The target is a Clan AA aspartic protease from Eubacteriales, or possibly one domain of it.

Target sequence: MRIEHRDGLLFTSIKITYKGNSKIINDVVIDTGAATSIIAYDAVEDMGIHVEAGDRIMEYCSADGKKYNGFIKKLNEIKIGSQSINDIEIDFGTIDNSGQIKASIGLDILTKVGAVIDLKNFDFIVN

Starting minibinder: MPKKKVLAVLTPSGKYLDVEWETKEGPRYLVLPLTMSLERIKESVRIVVHNYEPGAEVLFRVVN

The two are predicted to dock like this:
């Protein structure tokens, strides 16, 4: 699976499925320095993924010192290369102000899929 | 007893709507895409505000 190295970051794509609807999300950062993964709210608004009564709400403290809110949804599936994870809880919120990053995949997912990042060939290898 | 009221201040910023309100522990923020309908924006804000003040009447002010 190909990695795009641009702007000092490693980008890939994922596919998510929620309530029978699937979407490929591009501009996904691979971030081995992040403990948890997050999907940008604007990446999924057109799928009808939005905060609903009963959702778990979380706080993020951003670098500007402000406390932002996000929400958690259970996706039916997240697909990364040849690997799929079913029934996974993912954080949704704000990643950056420019909208250039649509998701950040952290260690919670990277370790679960046994990811190998090949920086010589810019390949993202899962299983 | 009177219902608690929370003022949510809505500020457009580029492609986004910045939402700010006060809580007992300081201000809180939510960022929503401007492509959302107004009805969805208000409901989203109510749900998040109610995480801090269940059942509060949420008032909205748009700042240009």
């Amino acid at each position: 699976m190909r990695i795009e190295h641009r702007d000092g970051l490693l980008f890939t794509s994922i596919k998510i499925t929620y309530k029978g609807n699937s979407k490929i999300i591009n501009d996904v950062v691979i971030d081995t320095g992040a403990a948890t993964s997050i999907i940008a709210y604007d990446a999924v608004e057109d799928m009808g993924i939005h905060v609903e009564a009963g959702d778990r709400i979380m706080e993020y403290c951003s670098a500007d010192g402000k406390k932002y809110n996000g929400f958690i949804k259970k996706l039916n599936e997240i697909k990364i290369g040849s690997q799929s994870i079913n029934d996974i809880e993912i954080d949704f919120g704000t990643i950056d102000n420019s909208g250039q990053i649509k998701a950040s995949i952290g260690l919670d997912i990277l370790t679960k899929v046994g990811a190998v990042i090949d920086l010589k060939n810019f390949d993202f290898i899962v299983n | 007893m009177p219902k608690k009221k929370v003022l949510a201040v809505l500020t457009p910023s580029g492609k986004y709507l910045d939402v700010e309100w006060e809580t007992k522990e300081g201000p809180r923020y939510l960022v929503l895409p401007l492509t959302m309908s107004l009805e969805r924006i208000k409901e989203s804000v109510r749900i998040v505000v109610h995480n801090y003040e269940p059942g509060a009447e949420v008032l909205f002010r748009v700042v240009n």

All structures here are computer models, and every effect on binding is predicted from them rather than measured.

## Mutant 1: Ser44 and Asn51

With p.Ser44Trp/p.Asn51His, both in the binder's helix, the modelled interaction gets weaker than at the start. Ser44 only grazes the target's Tyr41 and Val51, whereas tryptophan presses against both and reaches His50 and Phe71. His51 keeps the contact with target Ile57, but binder Arg40 stops resting on target His50. The large ring may displace a neighbour in making its own contacts.

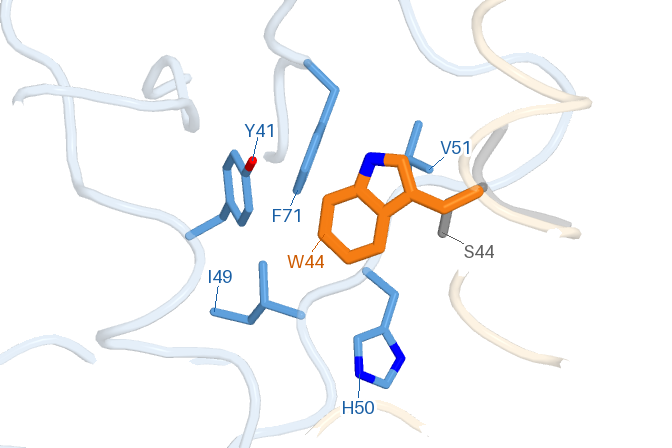
The p.Ser44Trp swap, with the old side chain gray, the new one orange, and target Tyr41, Ile49, His50, Val51 and Phe71 blue. Only one of the repeated predictions is pictured each time, with dashes for its possible hydrogen bonds; the text goes by what most predictions agree on, which may be fewer bonds.

## Mutant 2: Trp21 and Ile47

The mutant p.Trp21Ala/p.Ile47Leu is predicted to bind worse. Alanine in the binder's second strand gives up the tryptophan's contact with target Asn69, and binder Tyr52 no longer lies against target Glu59. In the helix, leucine meets target Val51, Glu52 and Ala53 as isoleucine does. Either swap could be responsible.

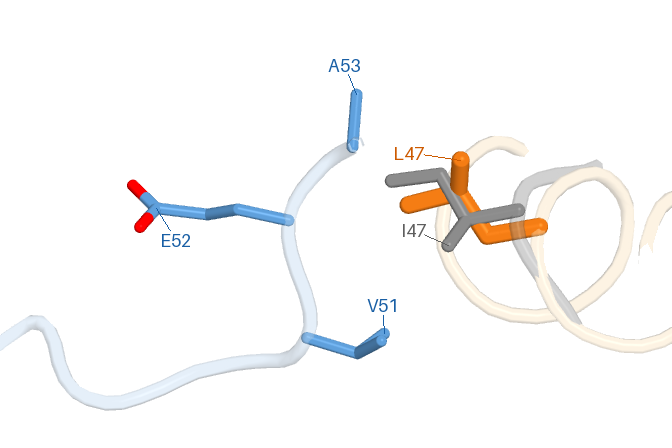
The p.Ile47Leu swap beside target Val51, Glu52 and Ala53.

## Mutant 3: Ser44 and Ile47

The helix swaps p.Ser44Gln/p.Ile47Val weaken the modelled interaction. Glutamine settles against target His50 and Val51, while valine keeps the isoleucine's partners. Valine is a carbon smaller and may fill the site less well, or glutamine may pay for burying its polar end.

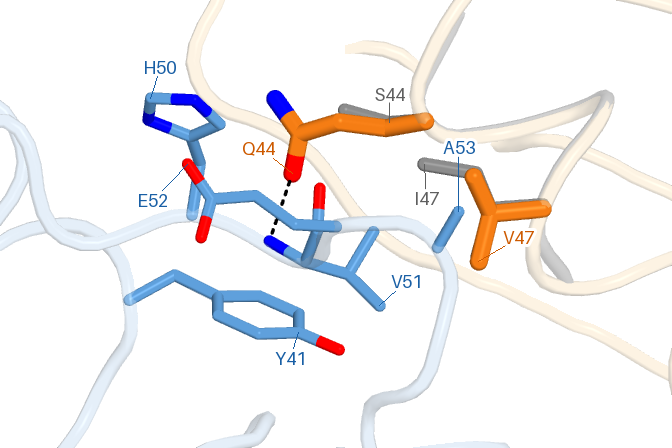
The p.Ser44Gln/p.Ile47Val swaps with target Tyr41, His50, Val51, Glu52 and Ala53.

## Mutant 4: Asn51

Alone, p.Asn51His leaves predicted binding about the same and is not kept. Either side chain rests on target Ile57. This suggests that the tryptophan is the main cause of the loss in mutant 1.

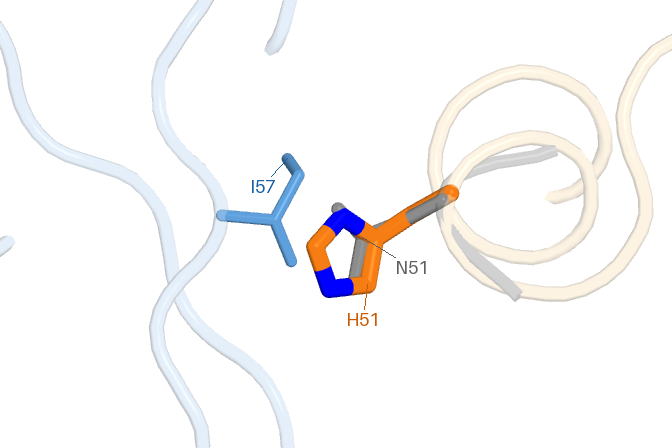
The p.Asn51His swap next to target Ile57.

## Mutant 5: Arg28, Leu32 and Asn51

Predicted binding is far worse for p.Arg28Gly/p.Leu32Phe/p.Asn51Thr, which cannot be placed reliably on the target. Before the swaps, Arg28 in the binder's third strand forms a salt bridge with target Glu59, while Leu32 and Asn51 touch target Tyr41 and Ile57. Glycine removes the charge and may loosen the strand, though the other swaps could also contribute.

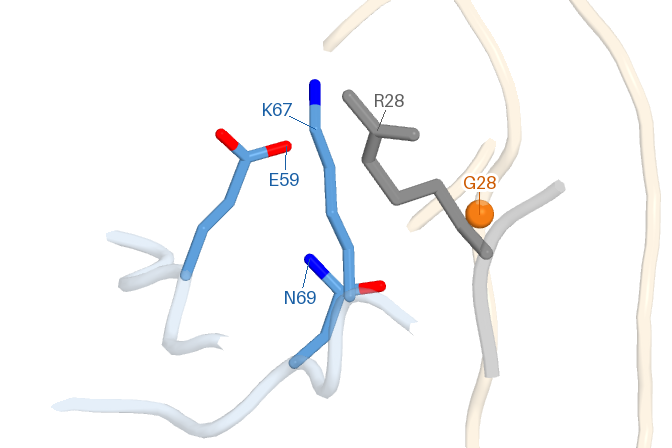
The p.Arg28Gly swap with target Glu59, Lys67 and Asn69.

## Mutant 6: Pro33

The modelled interaction gets weaker with p.Pro33Lys. This third-strand proline sits against target Tyr41, Asp42 and Glu45. Lysine loses the tyrosine and, despite its positive charge, forms no salt bridge with either acid. A compact, rigid ring seems to suit the spot better.

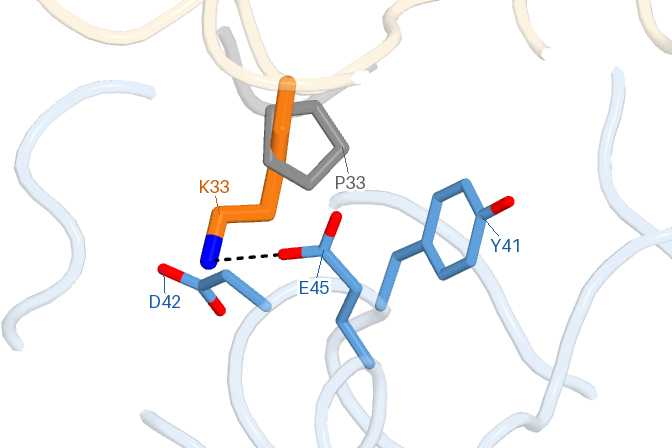
The p.Pro33Lys swap facing target Tyr41, Asp42 and Glu45.

## Mutant 7: Phe60

The mutant p.Phe60Tyr is predicted to bind better and becomes the best design so far. Neither ring, in the binder's fourth strand, makes lasting contact with the target. Elsewhere, binder Met36 gains contact with target Tyr41, and binder Arg40 loses its hydrogen bond to target His50. These shifts do not clearly explain the gain.

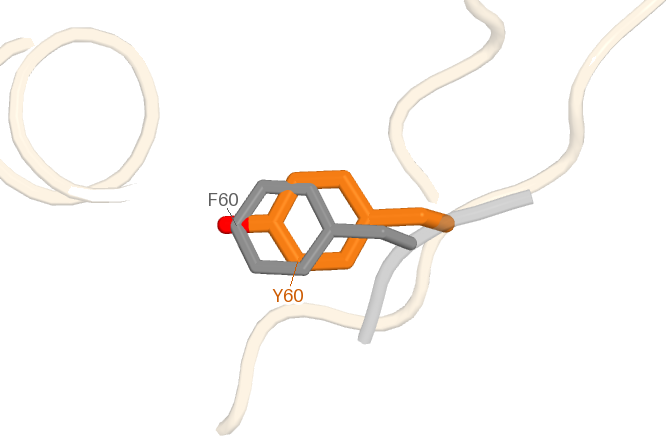
The p.Phe60Tyr swap, with no target residue near enough to draw.

## Mutant 8: Ala8 and Asn51

Adding p.Ala8Leu/p.Asn51His makes the modelled interaction much weaker. Position 8, in the binder's first strand, stays off the interface, His51 still touches target Ile57, and binder Arg40 even regains its hydrogen bond. The contacts offer no explanation. Since His51 alone is neutral in mutant 4, leucine is the likelier cause, perhaps by crowding the binder's own fold.

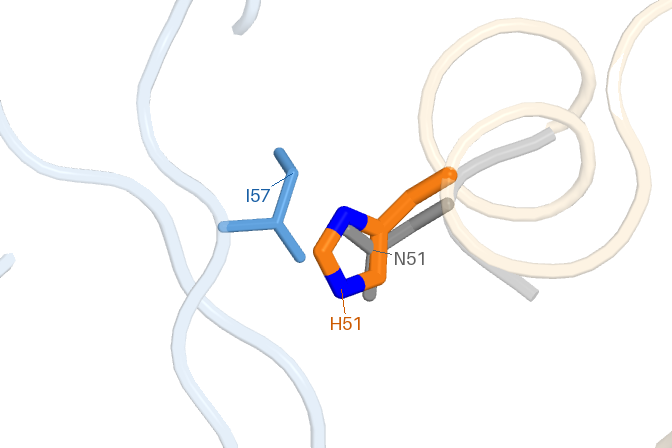
The p.Asn51His swap against target Ile57.

## Mutant 9: Tyr29, Pro33 and Asn51

With p.Tyr29Gln/p.Pro33Phe/p.Asn51Lys, the binder is predicted to bind worse. Gln29 preserves the backbone hydrogen bonds to target Lys67 and Asn69, as strand pairing relies on main-chain atoms. Phe33 adds contact with target Tyr41, and Lys51 hydrogen-bonds to the backbone of target Ile57. However, binder Leu30 and Tyr52 lose their packing against target Asn69 and Glu59, respectively, which may outweigh the additions.

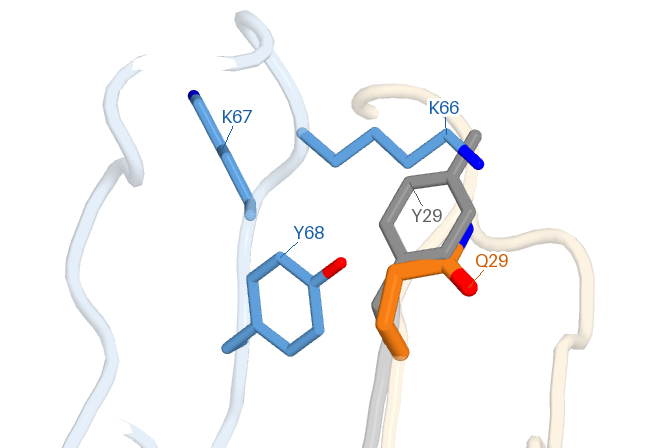
The p.Tyr29Gln swap alongside target Lys66, Lys67 and Tyr68.

## Mutant 10: Pro27, Arg28 and Ile47

The combination p.Pro27Glu/p.Arg28Tyr/p.Ile47Ser is predicted to bind far worse, and no dependable bound arrangement emerges. Binder Pro27 originally just brushes target Lys67. Tyrosine cannot reproduce the arginine's salt bridge to target Glu59, and serine offers little nonpolar surface to target Val51 and Ala53. Strand and helix may therefore lose their hold together.

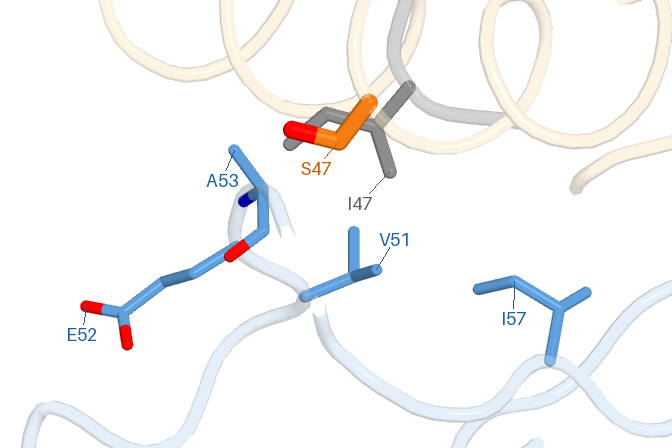
The p.Ile47Ser swap with target Val51, Glu52, Ala53 and Ile57.

## Mutant 11: Pro2

The modelled interaction is essentially unchanged by p.Pro2Arg, so proline stays. Neither residue engages the target from this loop near the binder's N-terminus, leaving the new charge without a partner there.

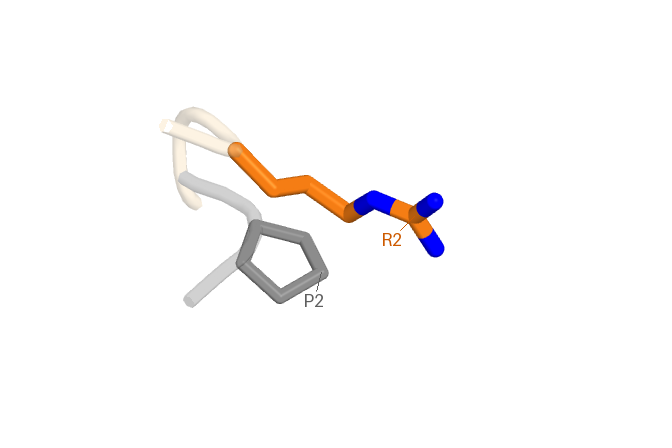
The p.Pro2Arg swap, too far from the target for any of its residues to appear.

## Mutant 12: Arg28

The swap p.Arg28Lys weakens predicted binding. Lysine keeps the salt bridge to target Glu59 and remains near the like charge of target Lys67, but no longer packs against that residue. Charge alone seems insufficient, and arginine's broad, flat end probably supplies useful surface too.

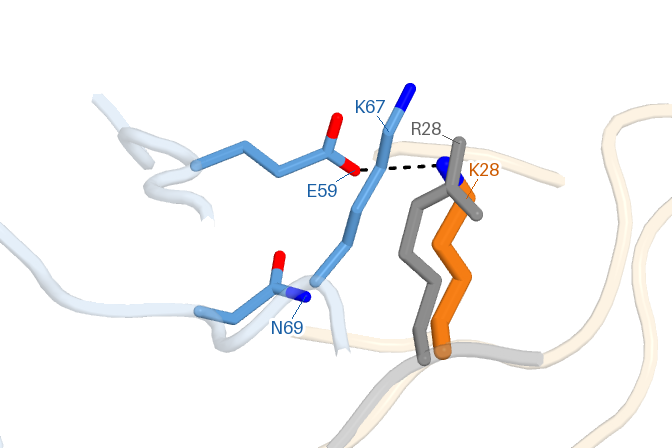
The p.Arg28Lys swap near target Glu59, Lys67 and Asn69.

## Mutant 13: Ile47

With p.Ile47Arg, the modelled interaction gets far weaker. Arginine trades target Glu52 for Ile57 and hydrogen-bonds to the backbone of target Asp55. Meanwhile, binder Met36 and Tyr52 lose their packing against target Tyr41 and Asn69. A long, charged chain probably fits poorly on this largely nonpolar patch and disturbs the wider interface.

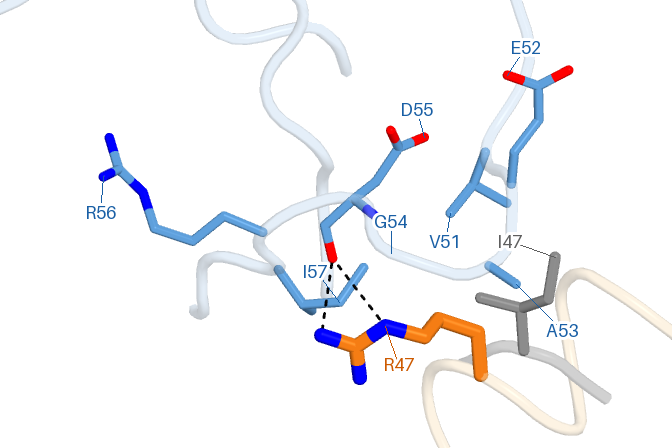
The p.Ile47Arg swap along target residues Val51 to Ile57.

## Mutant 14: Pro33 and Met36

The pair p.Pro33Leu/p.Met36Ile is predicted to bind much worse, and its position on the target is uncertain. In the best design so far, Pro33 meets target Asp42 and Glu45, and Met36 in the following loop meets target Tyr41. Losing proline's rigidity or methionine's reach could reshape this stretch, but the effects cannot be separated.

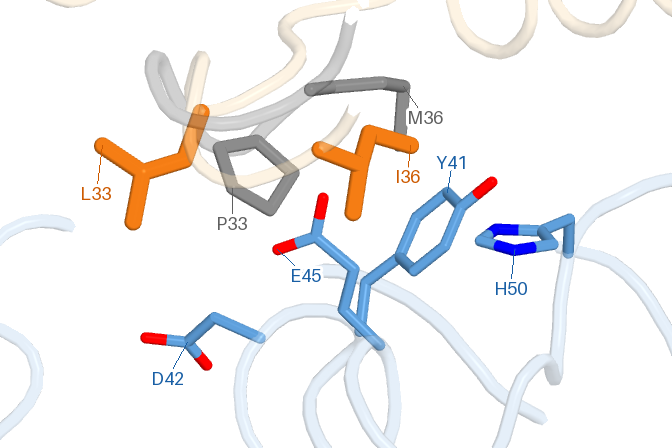
The p.Pro33Leu/p.Met36Ile mutant laid onto the earlier design's pose, with target Tyr41, Asp42, Glu45 and His50.

## Mutant 15: Val31 and Ile47

A weaker modelled interaction follows p.Val31Leu/p.Ile47Leu. Leu31 in the third strand retains target Tyr68 and Thr94, and Leu47 keeps the isoleucine's partners. Binder Tyr16 and Pro33 even gain target Gly99 and Tyr41, so the contacts do not explain the loss. Both swaps move a branch point away from the backbone, which may spoil the fit.

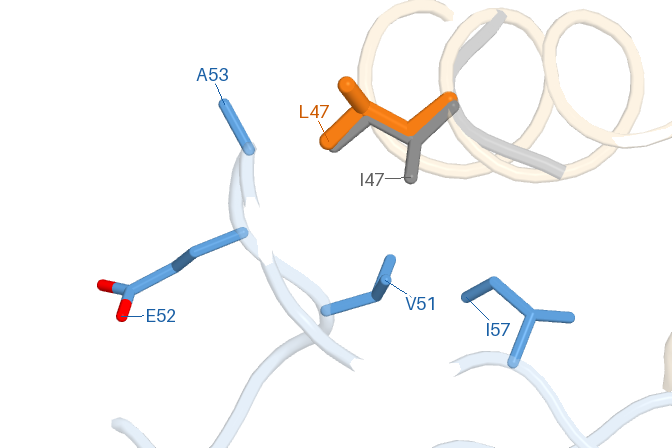
The p.Ile47Leu swap beside target Val51, Glu52, Ala53 and Ile57.

## Mutant 16: Asp18 and Trp21

The modelled interaction gets stronger with p.Asp18Glu/p.Trp21Tyr, and both second-strand swaps join Tyr60 in the best design so far. Asp18 has no stable target partner, but glutamate, a carbon longer, forms a salt bridge with target Lys66. Tyr21 hydrogen-bonds to target Asn69, where tryptophan only packs. Binder Leu30, Pro33 and Tyr52 lose some packing, but the new polar links plausibly outweigh that. Neither swap can be credited alone.

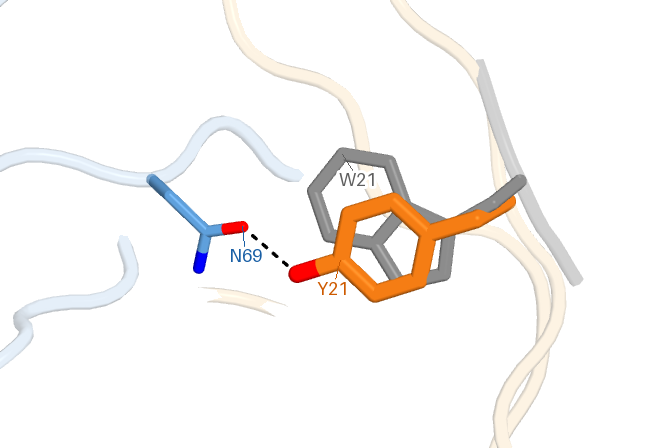
The p.Trp21Tyr swap next to target Asn69.

## Mutant 17: Val9, Ser44 and Asn51

The mutant p.Val9Arg/p.Ser44Ala/p.Asn51His is predicted to bind better, and all three swaps are kept. Their own contacts hardly change: Arg9 in the first strand stays off the interface, Ala44 skims target Tyr41 and Val51, and His51 rests on target Ile57. Binder Pro33 regains target Asp42, and binder Tyr52 shifts its packing from target Glu59 to Asn69. Alanine may steady the helix, but the source of the gain is unresolved.

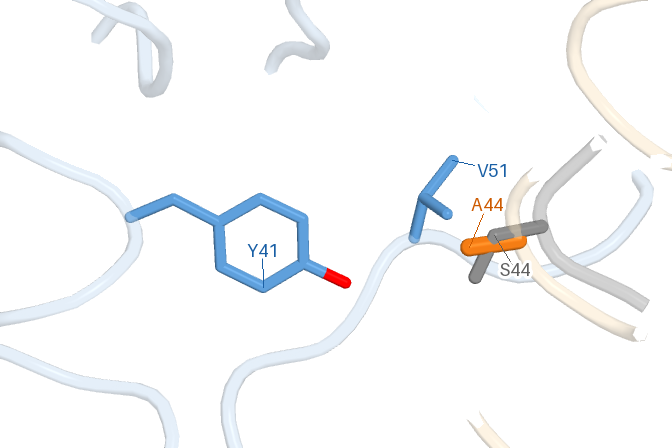
The p.Ser44Ala swap near target Tyr41 and Val51.

## Mutant 18: Tyr16

Predicted binding holds about level with p.Tyr16His, which is not carried forward. Like tyrosine, histidine in the second strand both touches and hydrogen-bonds to target Asp42, so either polar ring appears to serve.

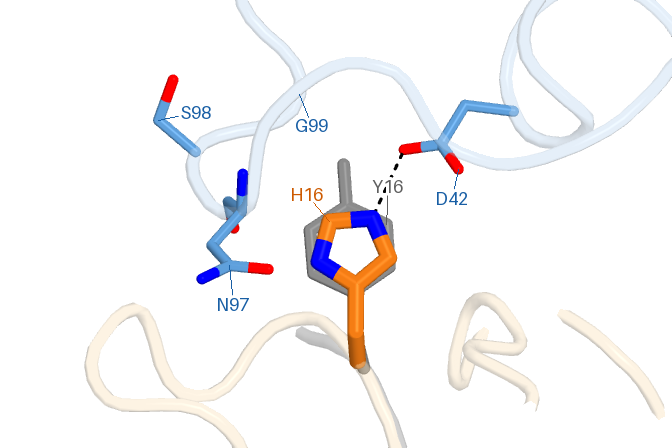
The p.Tyr16His swap with target Asp42, Asn97, Ser98 and Gly99.

## The final design

The best design overall is mutant 17, which carries p.Val9Arg/p.Asp18Glu/p.Trp21Tyr/p.Ser44Ala/p.Asn51His/p.Phe60Tyr. It is predicted to bind far better than the start, and its interface is modelled with confidence.

Final sequence: MPKKKVLARLTPSGKYLEVEYETKEGPRYLVLPLTMSLERIKEAVRIVVHHYEPGAEVLYRVVN

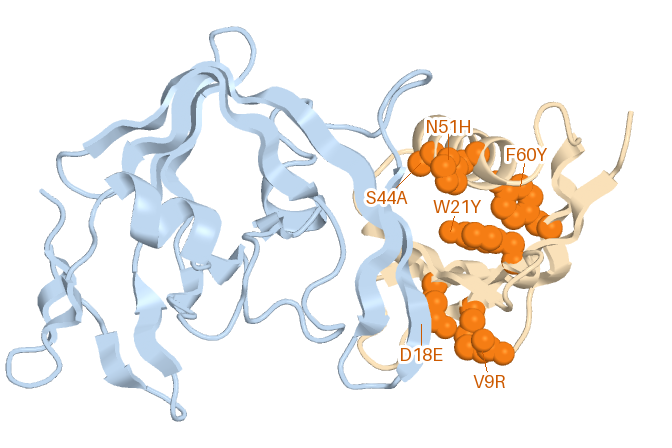
The whole final complex, with the target pale blue, the binder pale orange and the side chains that differ from the start as orange spheres.

## What this target wants

The predictions favor a binder whose third strand pairs, through the backbone at position 29, with target Lys67 and Asn69. Around it, they favor Arg28 against target Glu59 and Lys67, compact Pro33 by target Asp42, and nonpolar Val31, Leu32 and Met36 on the target's Tyr68 and Tyr41. The second strand supplies polar links: tyrosine or histidine at 16 for target Asp42, and Glu18 together with Tyr21 for target Lys66 and Asn69.

On the helix, the best model keeps Ile47 on the target's Val51 to Ala53, Val48 on target Ile57, and Tyr52 hydrogen-bonded to target Glu59 and Asn69. A small residue seems to suit binder position 44, and asparagine or histidine serves at 51.

Every mutant replacing Arg28, Pro33 or Ile47 is predicted to bind worse, as are those adding bulk at 8 or 44, although many carry other swaps too. Extra contacts alone do not ensure a better prediction, and positions off the interface, such as binder Tyr60, can still matter.